# Nanobody mutations at a loop-rich site on archaeal ribosomal protein L30

A loop isoleucine, surrounded by binder side chains in the starting model, was the most distinctive residue of this site. The target was archaeal L30, a protein of the 50S ribosomal subunit, and the binder was a nanobody.

Target sequence: MYAVIRIRGTVSVKPDTRKTLEYLNLRRANNLSIWPETNQFKKAIKKIEPMVTFGKIDEETLTKLIEKRGKMIEGKLDTKKIVAELKNGKSANEVGLVNCFTLSPPKKGFERKGVKKPYNLGGAYGDRKEKINELIMRMI

Starting nanobody: QVQLVESGGGLVQAGGSLRLSCAASGFTIEYPDSAWYRQAPGKEREWVAAIYGYTGITKYADSVKGRFTISRDNAKNTVYLQMNSLKPEDTAVYYCYVADDDEYWGQGTQVTVSA

Folding the sequences together gives this model.
């Protein structure tokens, strides 16, 4: 299960990049969505990598995210049940969870080199692996 | 600015049909999740149908399965609820709901089904 956070605005976004961001429910900065690790997801994330940061979300962070920001399109919000079903491989759609979480800007900001540099070079964008969990906790 | 405007409600006899529309502005309805809810007098608001984001998968409450169809027209930026074989129990205010980065509700449209 990957969490993807949009960290850059819409200025000068190419049409294909914008369409991919919308497909992944990342319409605005500080939106988060969750996705299974599929080949389709891997292809989509490469198209938008400079606009997002992402990594594998752990159970503790997923539970807190849903607890604080979860919205249901159908049914009742039951955080424990939803987390268990998502861990069993069900999608957000299958459990009636809205797959867009509106987050606050991160406490203490993003990485020092800013949102236009990759994470491995001291910036904010791209794959931050398990460090996505720390970032999410600063944004919920 | 996001706006949802419902239309198509009214008075209809049991067994009849209505089509509700929810016209959206300020965003594209193709990608966010959309739903219809309803609230009958003296009851809590209840979920009726949903159409999920890009996939277009639809789901329905048991009470409306086989009678109601949710759909969308991306060119018109509109979500629809086709209601067939209407029953007096379907009498309610029907609300359009869209969930993306925030939650948006329409003002509601009254549907009244007479015996």
């Amino acid at each position: 299960m990957y969490a993807v956070i949009r960290i850059r605005g819409t200025v000068s976004v190419k049409p294909d990049t914008r369409k991919t961001l919308e497909y992944l429910n990342l319409r605005r900065a500080n939106n988060l969505s969750i996705w299974p690790e599929t080949n389709q997801f891997k292809k989509a994330i490469k198209k938008i990598e400079p606009m997002v940061t992402f990594g594998k979300i752990d159970e503790e962070t997923l539970t807190k995210l849903i607890e604080k920001r979860g919205k249901m399109i159908e049914g009742k919000l039951d955080t424990k049940k939803i987390v268990a079903e998502l861990k069993n491989g069900k999608s957000a759609n299958e459990v009636g969870l809205v797959n867009c979480f509106t987050l606050s800007p991160p406490k203490k900001g993003f990485e020092r080199k800013g949102v236009k540099k990759p994470y491995n070079l001291g910036g904010a964008y791209g794959d931050r692996k398990e460090k996505i969990n720390e970032l999410i906790m600063r944004m919920i | 600015q996001v706006q949802l405007v419902e239309s198509g409600g009214g008075l209809v006899q049991a067994g009849g049909s209505l089509r509700l529309s929810c016209a959206a502005s300020g965003f594209t309805i193709e990608y966010p999740d959309s739903a219809w809810y309803r609230q009958a007098p003296g009851k809590e608001r209840e979920w009726v149908a949903a159409i999920y984001g890009y996939t277009g998968i639809t789901k329905y409450a048991d009470s409306v399965k086989g009678r109601f169809t949710i759909s969308r027209d991306n060119a018109k930026n509109t979500v629809y609820l086709q209601m067939n074989s209407l029953k007096p129990e379907d009498t309610a205010v029907y609300y359009c709901y869209v969930a993306d980065d925030d939650e948006y509700w329409g003002q509601g449209t009254q549907v009244t089904v007479s015996a």

All structures were predicted and all outcomes came from comparing the modelled interfaces, so nothing was measured. Numbering is sequential along each chain and follows no antibody scheme.

At the start, binder Asp33, Ala35, Tyr52 and Tyr97 enclosed that isoleucine, Ile73. Binder Tyr31 and Tyr54 lay against the target helix carrying Tyr23, while binder Asp101 paired with target Arg28. Each mutant was made from the working design, the best one up to that point.

## 1. Asp33Tyr/Tyr52Arg

Asp33 in CDR1 and Tyr52 in CDR2 both rested on target Ile73, and Tyr52 also met target Asn93 and hydrogen-bonded to Glu74. The predicted grip of this mutant loosened, and it was dropped. It had no reliable pose. Crowding around Ile73 was a possible cause, but neither mutation could be singled out.

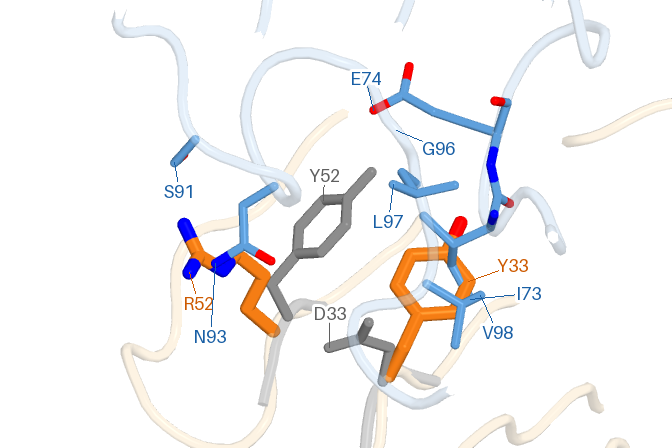
Asp33Tyr/Tyr52Arg laid onto the earlier pose, with old side chains in gray, new ones in orange and target residues, including Ile73, Glu74 and Asn93, in blue. Throughout, dashed lines are the polar contacts of just the one model drawn; a bond that most other predictions lack is treated as absent in the text.

## 2. Asp102Asn

Asp102 in CDR3 only grazed target Lys71 and Thr102. Computed against the working design, Asp102Asn was flat for binding and was not kept. The asparagine brushed target Arg28 and Lys71, and binder Lys59 stopped packing against Glu74. The charge at this peripheral position apparently mattered little.

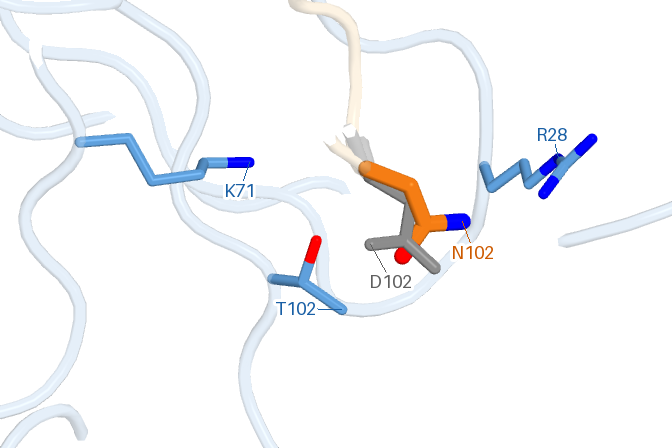
Asp102Asn beside target Arg28, Lys71 and Thr102.

## 3. Thr55Asp

Thr55 in CDR2 made glancing contact with target Asn93. In this model, Thr55Asp appeared to leave the nanobody worse at binding, so threonine stayed. The mutant could not be placed with confidence, and the faint original contact did not explain why.

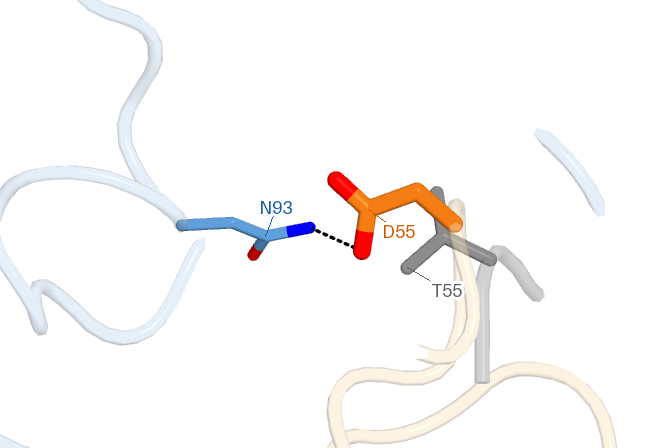
Thr55Asp next to target Asn93.

## 4. Thr55Asp/Thr58Ile

The same mutation near target Asn93 was joined by one at CDR2 Thr58, which had no consistent target contact. Under Thr55Asp/Thr58Ile, predicted binding was worse, and the pair was discarded. No dependable pose emerged, and the isoleucine evidently did not rescue the aspartate.

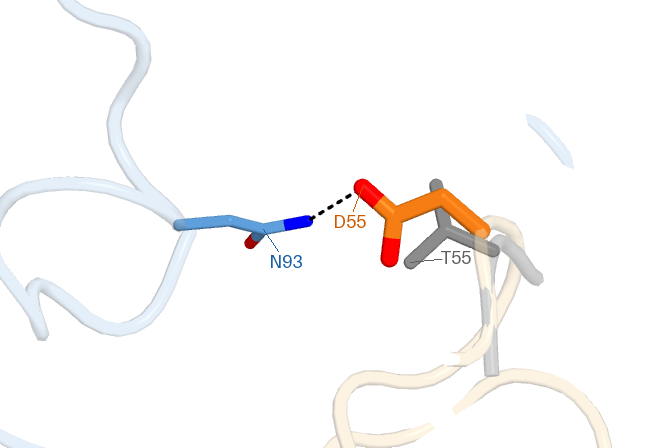
Thr55Asp from the double mutant, with target Asn93.

## 5. Tyr52Thr

Binder Tyr52 lay across target Ile73 and Asn93 and hydrogen-bonded to Glu74. The modelled grip of the Tyr52Thr mutant loosened, and the working design stood. Its placement was uncertain. Threonine probably could not span the same residues, and nothing in this background appeared to compensate.

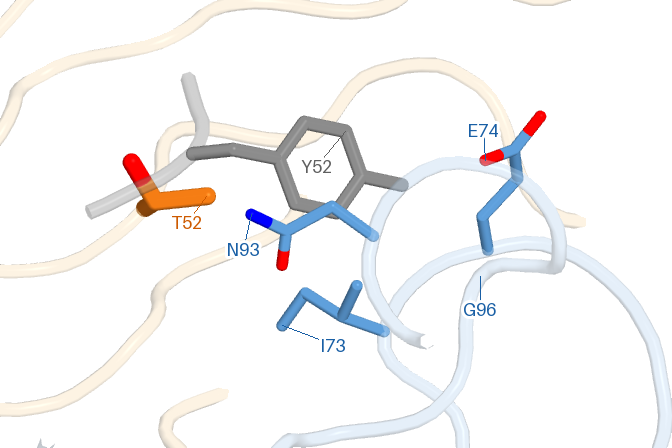
Tyr52Thr among target Ile73, Glu74 and Asn93.

## 6. Tyr31Lys/Asp33Phe

In CDR1, Tyr31 leaned on target Glu22 and Tyr23, and Asp33 on Ile73. The computed outcome of the pair was negative for binding, and it was set aside. With no trustworthy pose, the loss of a ring at the helix could not be separated from the added bulk beside Ile73.

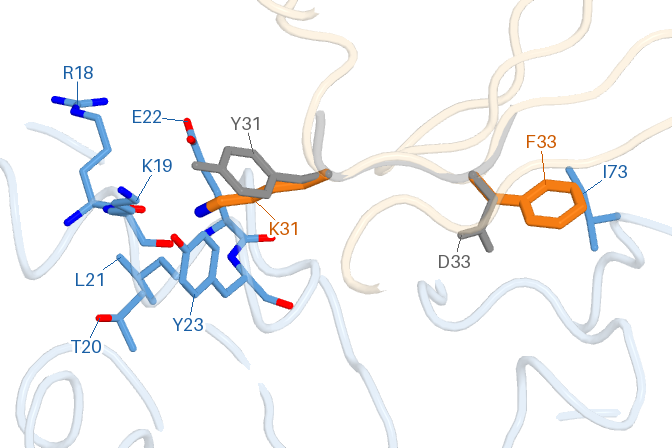
Tyr31Lys/Asp33Phe laid onto the earlier pose, near target Glu22, Tyr23 and Ile73.

## 7. Tyr31Arg

Here binder Tyr31, which covered target Glu22 and Tyr23, was changed alone. In the model, Tyr31Arg left the nanobody no better or worse at binding, and tyrosine was retained. Arginine packed and formed a salt bridge with Glu22, but gave up Tyr23 and came close to the like charge of target Arg27. These effects may have cancelled.

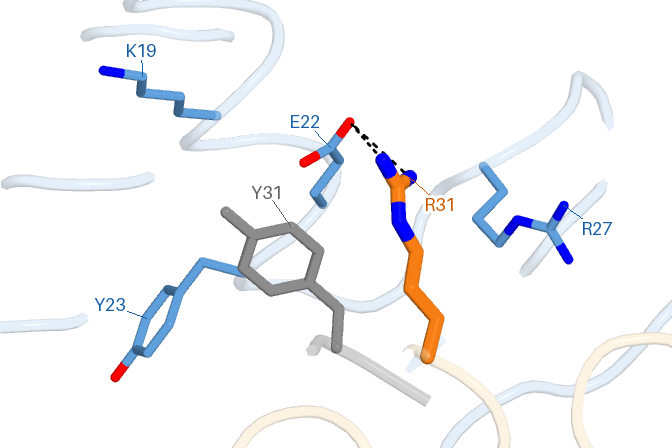
Tyr31Arg with target Glu22, Tyr23 and Arg27.

## 8. Lys59Met

Lys59 in CDR2 lay against target Glu74 and formed a salt bridge with it. Under Lys59Met, binding was predicted to be worse, and the mutation was dropped. No pose was well defined. Methionine is similar in length but uncharged, which suggested that the ion pair helped to seat the starting design.

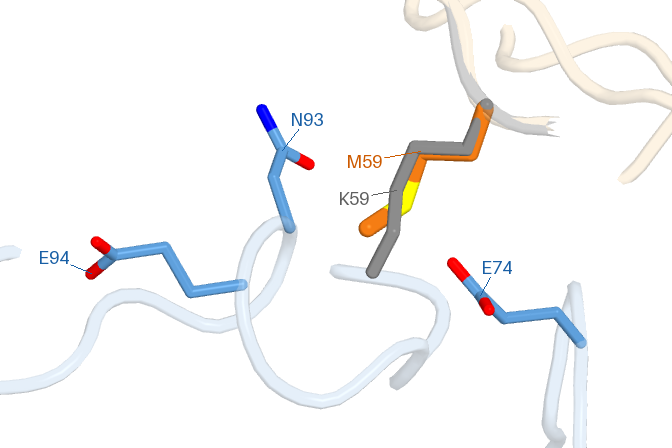
Lys59Met laid onto the earlier pose, near target Glu74, Asn93 and Glu94.

## 9. Tyr52Thr/Asp100Thr

Binder Tyr52 contacted target Ile73, Glu74 and Asn93, while Asp100 in CDR3 made a backbone hydrogen bond to target Lys71. The predicted grip of this mutant tightened greatly, and it became the working design.

Thr52 packed only against Asn93, and Thr100 lightly brushed target Arg27, Lys71, Val98 and Cys100. The gains lay elsewhere: binder Thr28 hydrogen-bonded to target Glu22 through backbone and side chain, and binder Ala50 reached Ile73, although binder Lys59 and Glu103 lost their packing. The nanobody seemed to have settled differently. Since Tyr52Thr alone had been unfavorable, the benefit presumably required Asp100Thr, either by itself or in combination.

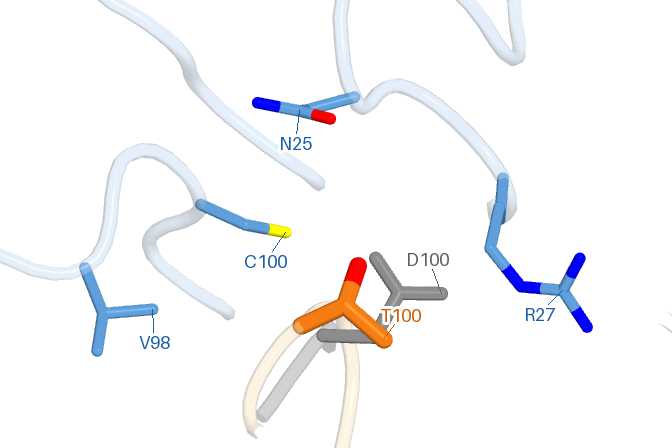
Asp100Thr from the double mutant, with target Arg27, Val98 and Cys100.

## 10. Thr100Gly

Binder Thr100 had only light contact with target Arg27, Lys71, Val98 and Cys100. Computed against the working design, Thr100Gly was strongly negative for binding and was rejected. Glycine made a backbone hydrogen bond to Lys71, but binder Thr28 lost its backbone bond to Glu22, Tyr54 its bond to Tyr23, and Ile57 its packing against Glu94. A more flexible CDR3 may have unsettled the other loops.

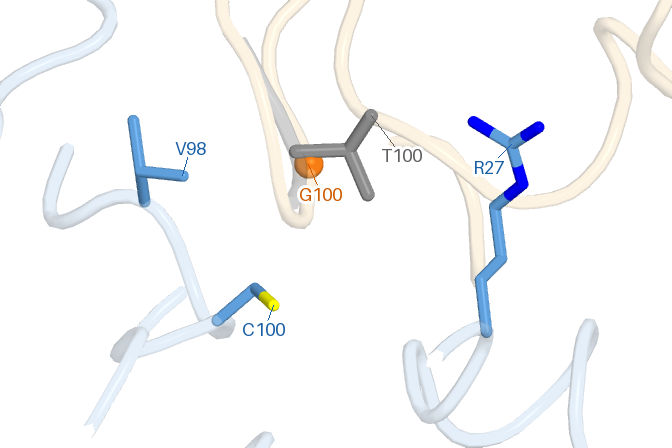
Thr100Gly beside target Arg27, Val98 and Cys100.

## 11. Ser34Gly

Ser34 in CDR1 scarcely reached target Ile73. In this model, Ser34Gly appeared to leave binding much as it was, and serine stayed. Glycine kept the same marginal contact, while binder Ile57 came away from target Glu94. The serine side chain seemed to contribute little.

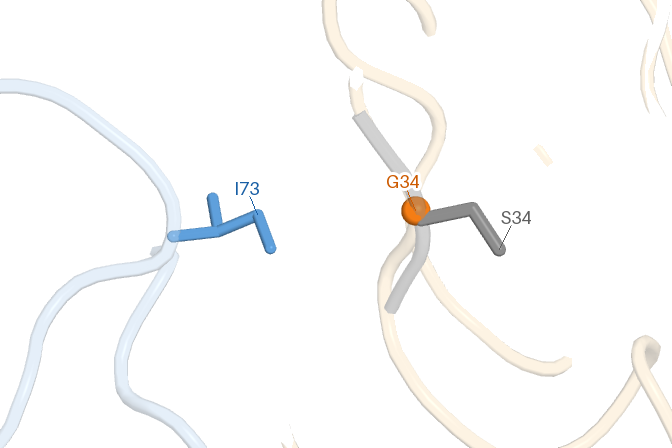
Ser34Gly next to target Ile73.

## 12. Thr55Asp

In the working design, now carrying Tyr52Thr/Asp100Thr, Thr55 had no stable contact with the target. Under Thr55Asp, predicted binding was better, and the mutation was carried forward. Asp55 hydrogen-bonded to target Asn93, whose amide is a natural donor for a carboxylate, and binder Thr100 gained a backbone bond to Lys71. The same mutation had hurt the starting design, so its value probably depended on how the intervening pair had positioned CDR2.

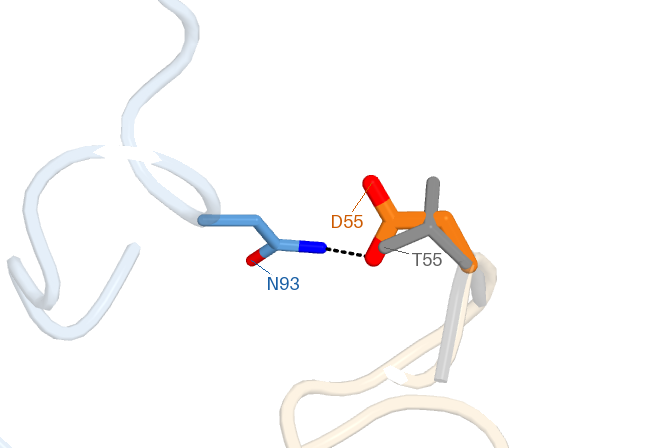
Thr55Asp with target Asn93.

## 13. Asp33Phe

Binder Asp33 sat against target Ile73. The modelled grip of the Asp33Phe mutant loosened sharply, and it was discarded. The ring packed against Ile73 and Val98, but binder Tyr97 lost Ile73, and the backbone bonds from binder Thr28 to Glu22 and Gly53 to Asn93 disappeared. Although phenylalanine suited its hydrophobic neighbors chemically, its bulk probably displaced other parts of the interface.

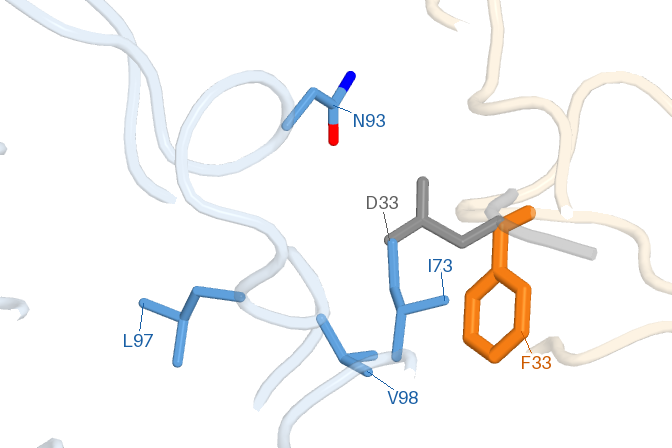
Asp33Phe among target Ile73, Asn93 and Val98.

## 14. Asp101Ser

Asp101 in CDR3 formed salt bridges with target Arg27 and Arg28, packed against Arg28 and made a backbone hydrogen bond to Thr102. The computed effect of Asp101Ser was negative for binding, so aspartate remained. Serine preserved the packing and the backbone bond but not the salt bridges, and binder Thr100 lost its bond to Lys71. Binder Asp102 took up Arg28, apparently a poor substitute for a charge that reached both arginines.

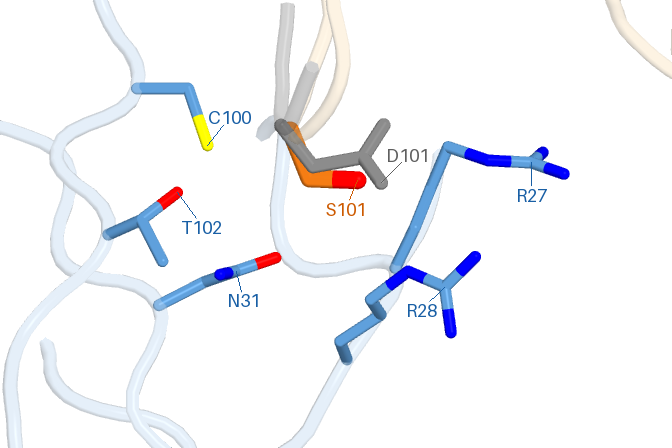
Asp101Ser with target Arg27, Arg28 and Thr102.

## 15. Phe27Leu

Phe27 in CDR1 just skimmed target Glu22 and Arg27. In this model, Phe27Leu appeared to leave the nanobody better at binding, and it joined the working design. Leucine touched the same residues just as lightly, while binder Asp101 gained packing against target Arg27. The smaller side chain may have let that arginine settle, though its own contacts did not explain the gain.

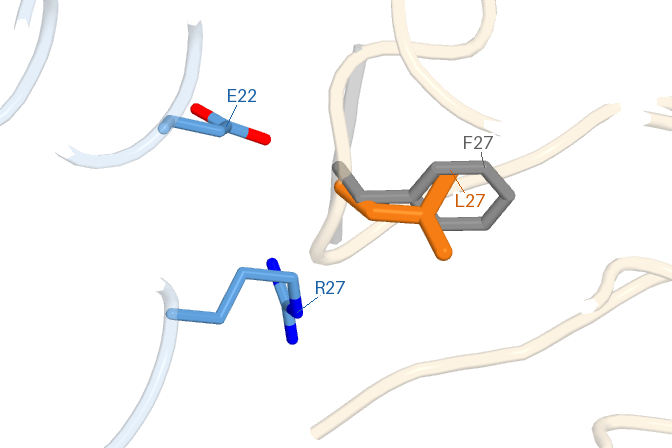
Phe27Leu beside target Glu22 and Arg27.

## 16. Ala35Glu

Ala35 in CDR1 pressed its methyl group against target Ile73. Under Ala35Glu, predicted binding was far worse, and alanine was kept. The mutant had no credible pose. A long, charged side chain probably found neither room nor a polar partner against the isoleucine.

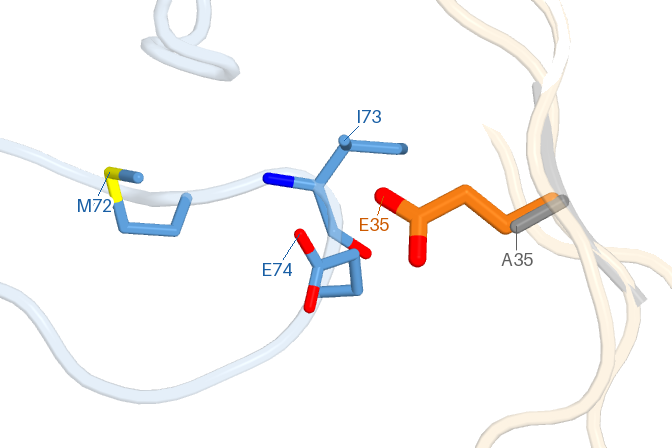
Ala35Glu laid onto the earlier pose, near target Met72, Ile73 and Glu74.

## 17. Leu27Glu

Binder Leu27 lay at the fringe of target Glu22 and Arg27. The predicted grip of the Leu27Glu mutant loosened greatly, and it was dropped. Glutamate formed salt bridges with target Arg27 and Arg28, but binder Gly26 lost its backbone bond to Arg27, and Thr28 its bonds to Glu22. Binder Glu30 also came near the like charge of Glu22. The new ion pairs seemed to have pulled CDR1 out of its hydrogen-bonded position.

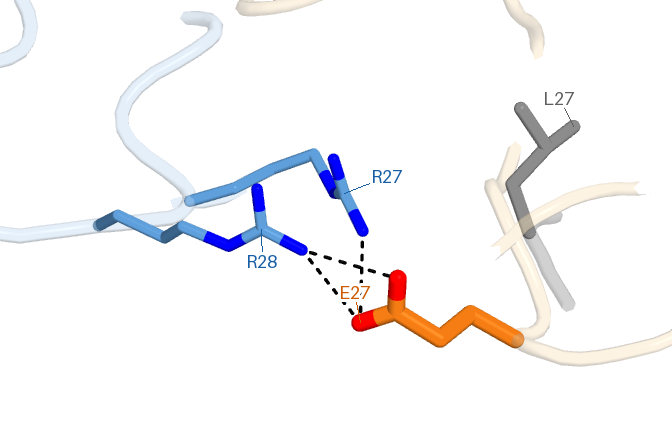
Leu27Glu with target Arg27 and Arg28, the earlier binder laid onto the new pose.

## 18. Asp55Trp

Binder Asp55 hydrogen-bonded to target Asn93. Computed against the working design, Asp55Trp was strongly negative for binding and was not adopted. Tryptophan merely grazed target Gln40. Binder Thr52 gained a bond to the Asn93 backbone, but Thr28, Gly53 and Tyr54 lost bonds to target Glu22, Asn93 and Tyr23, respectively. The large ring probably shifted CDR2 as well as removing a polar contact.

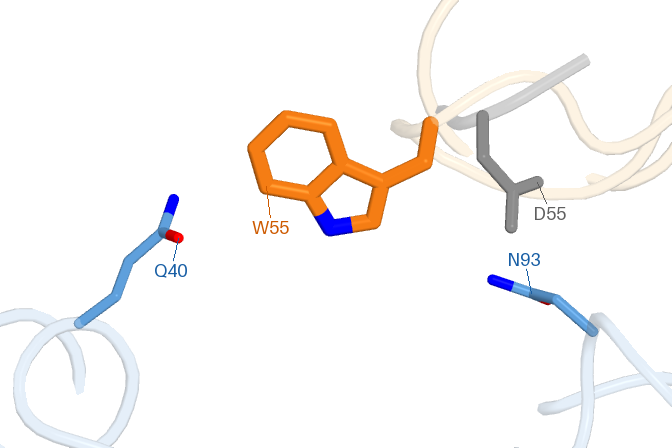
Asp55Trp with target Gln40 and Asn93.

## The resulting design

The best design was mutant 15, which carried Phe27Leu/Tyr52Thr/Thr55Asp/Asp100Thr. It was predicted to bind far better than the starting nanobody, with a confidently modelled interface.

Final sequence: QVQLVESGGGLVQAGGSLRLSCAASGLTIEYPDSAWYRQAPGKEREWVAAITGYDGITKYADSVKGRFTISRDNAKNTVYLQMNSLKPEDTAVYYCYVATDDEYWGQGTQVTVSA

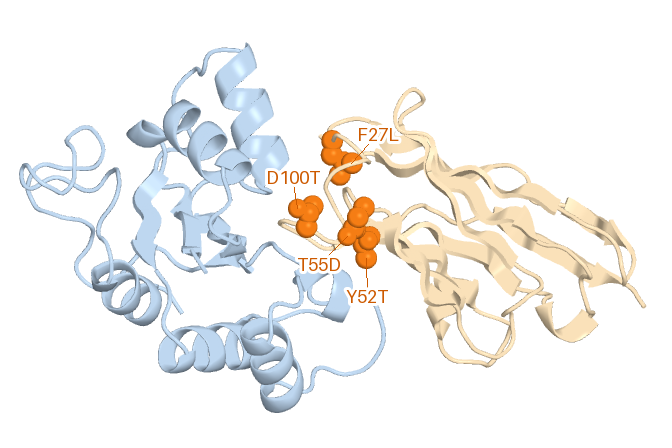
The whole final complex, with the target in pale blue, the binder in pale orange and side chains that differ from the start as orange spheres.

## What the target wanted from a binder

The predictions favored a close fit around target Ile73, with small side chains at binder positions 33 and 35, supported by Ala50, Tyr97 and a hydrogen bond from framework Tyr37 to the Ile73 backbone. In CDR3 they favored aspartate at 101, facing target Arg27 and Arg28, and threonine at 100, which arrived together with Thr52. Once that pair was present, a short hydrogen-bond acceptor at 55 suited target Asn93. Along the target helix at Glu22 and Tyr23, binder Thr28, Tyr31 and Tyr54 carried the contact, with leucine preferred nearby at 27.

The predictions disfavored an aromatic ring at 33 or 55, glutamate at 27 or 35, glycine at 100, and loss of charge at 101 or, in the starting design, at 59. New packing or salt bridges did not improve modelled binding when they came at the cost of the backbone hydrogen bonds anchoring CDR1 and CDR2.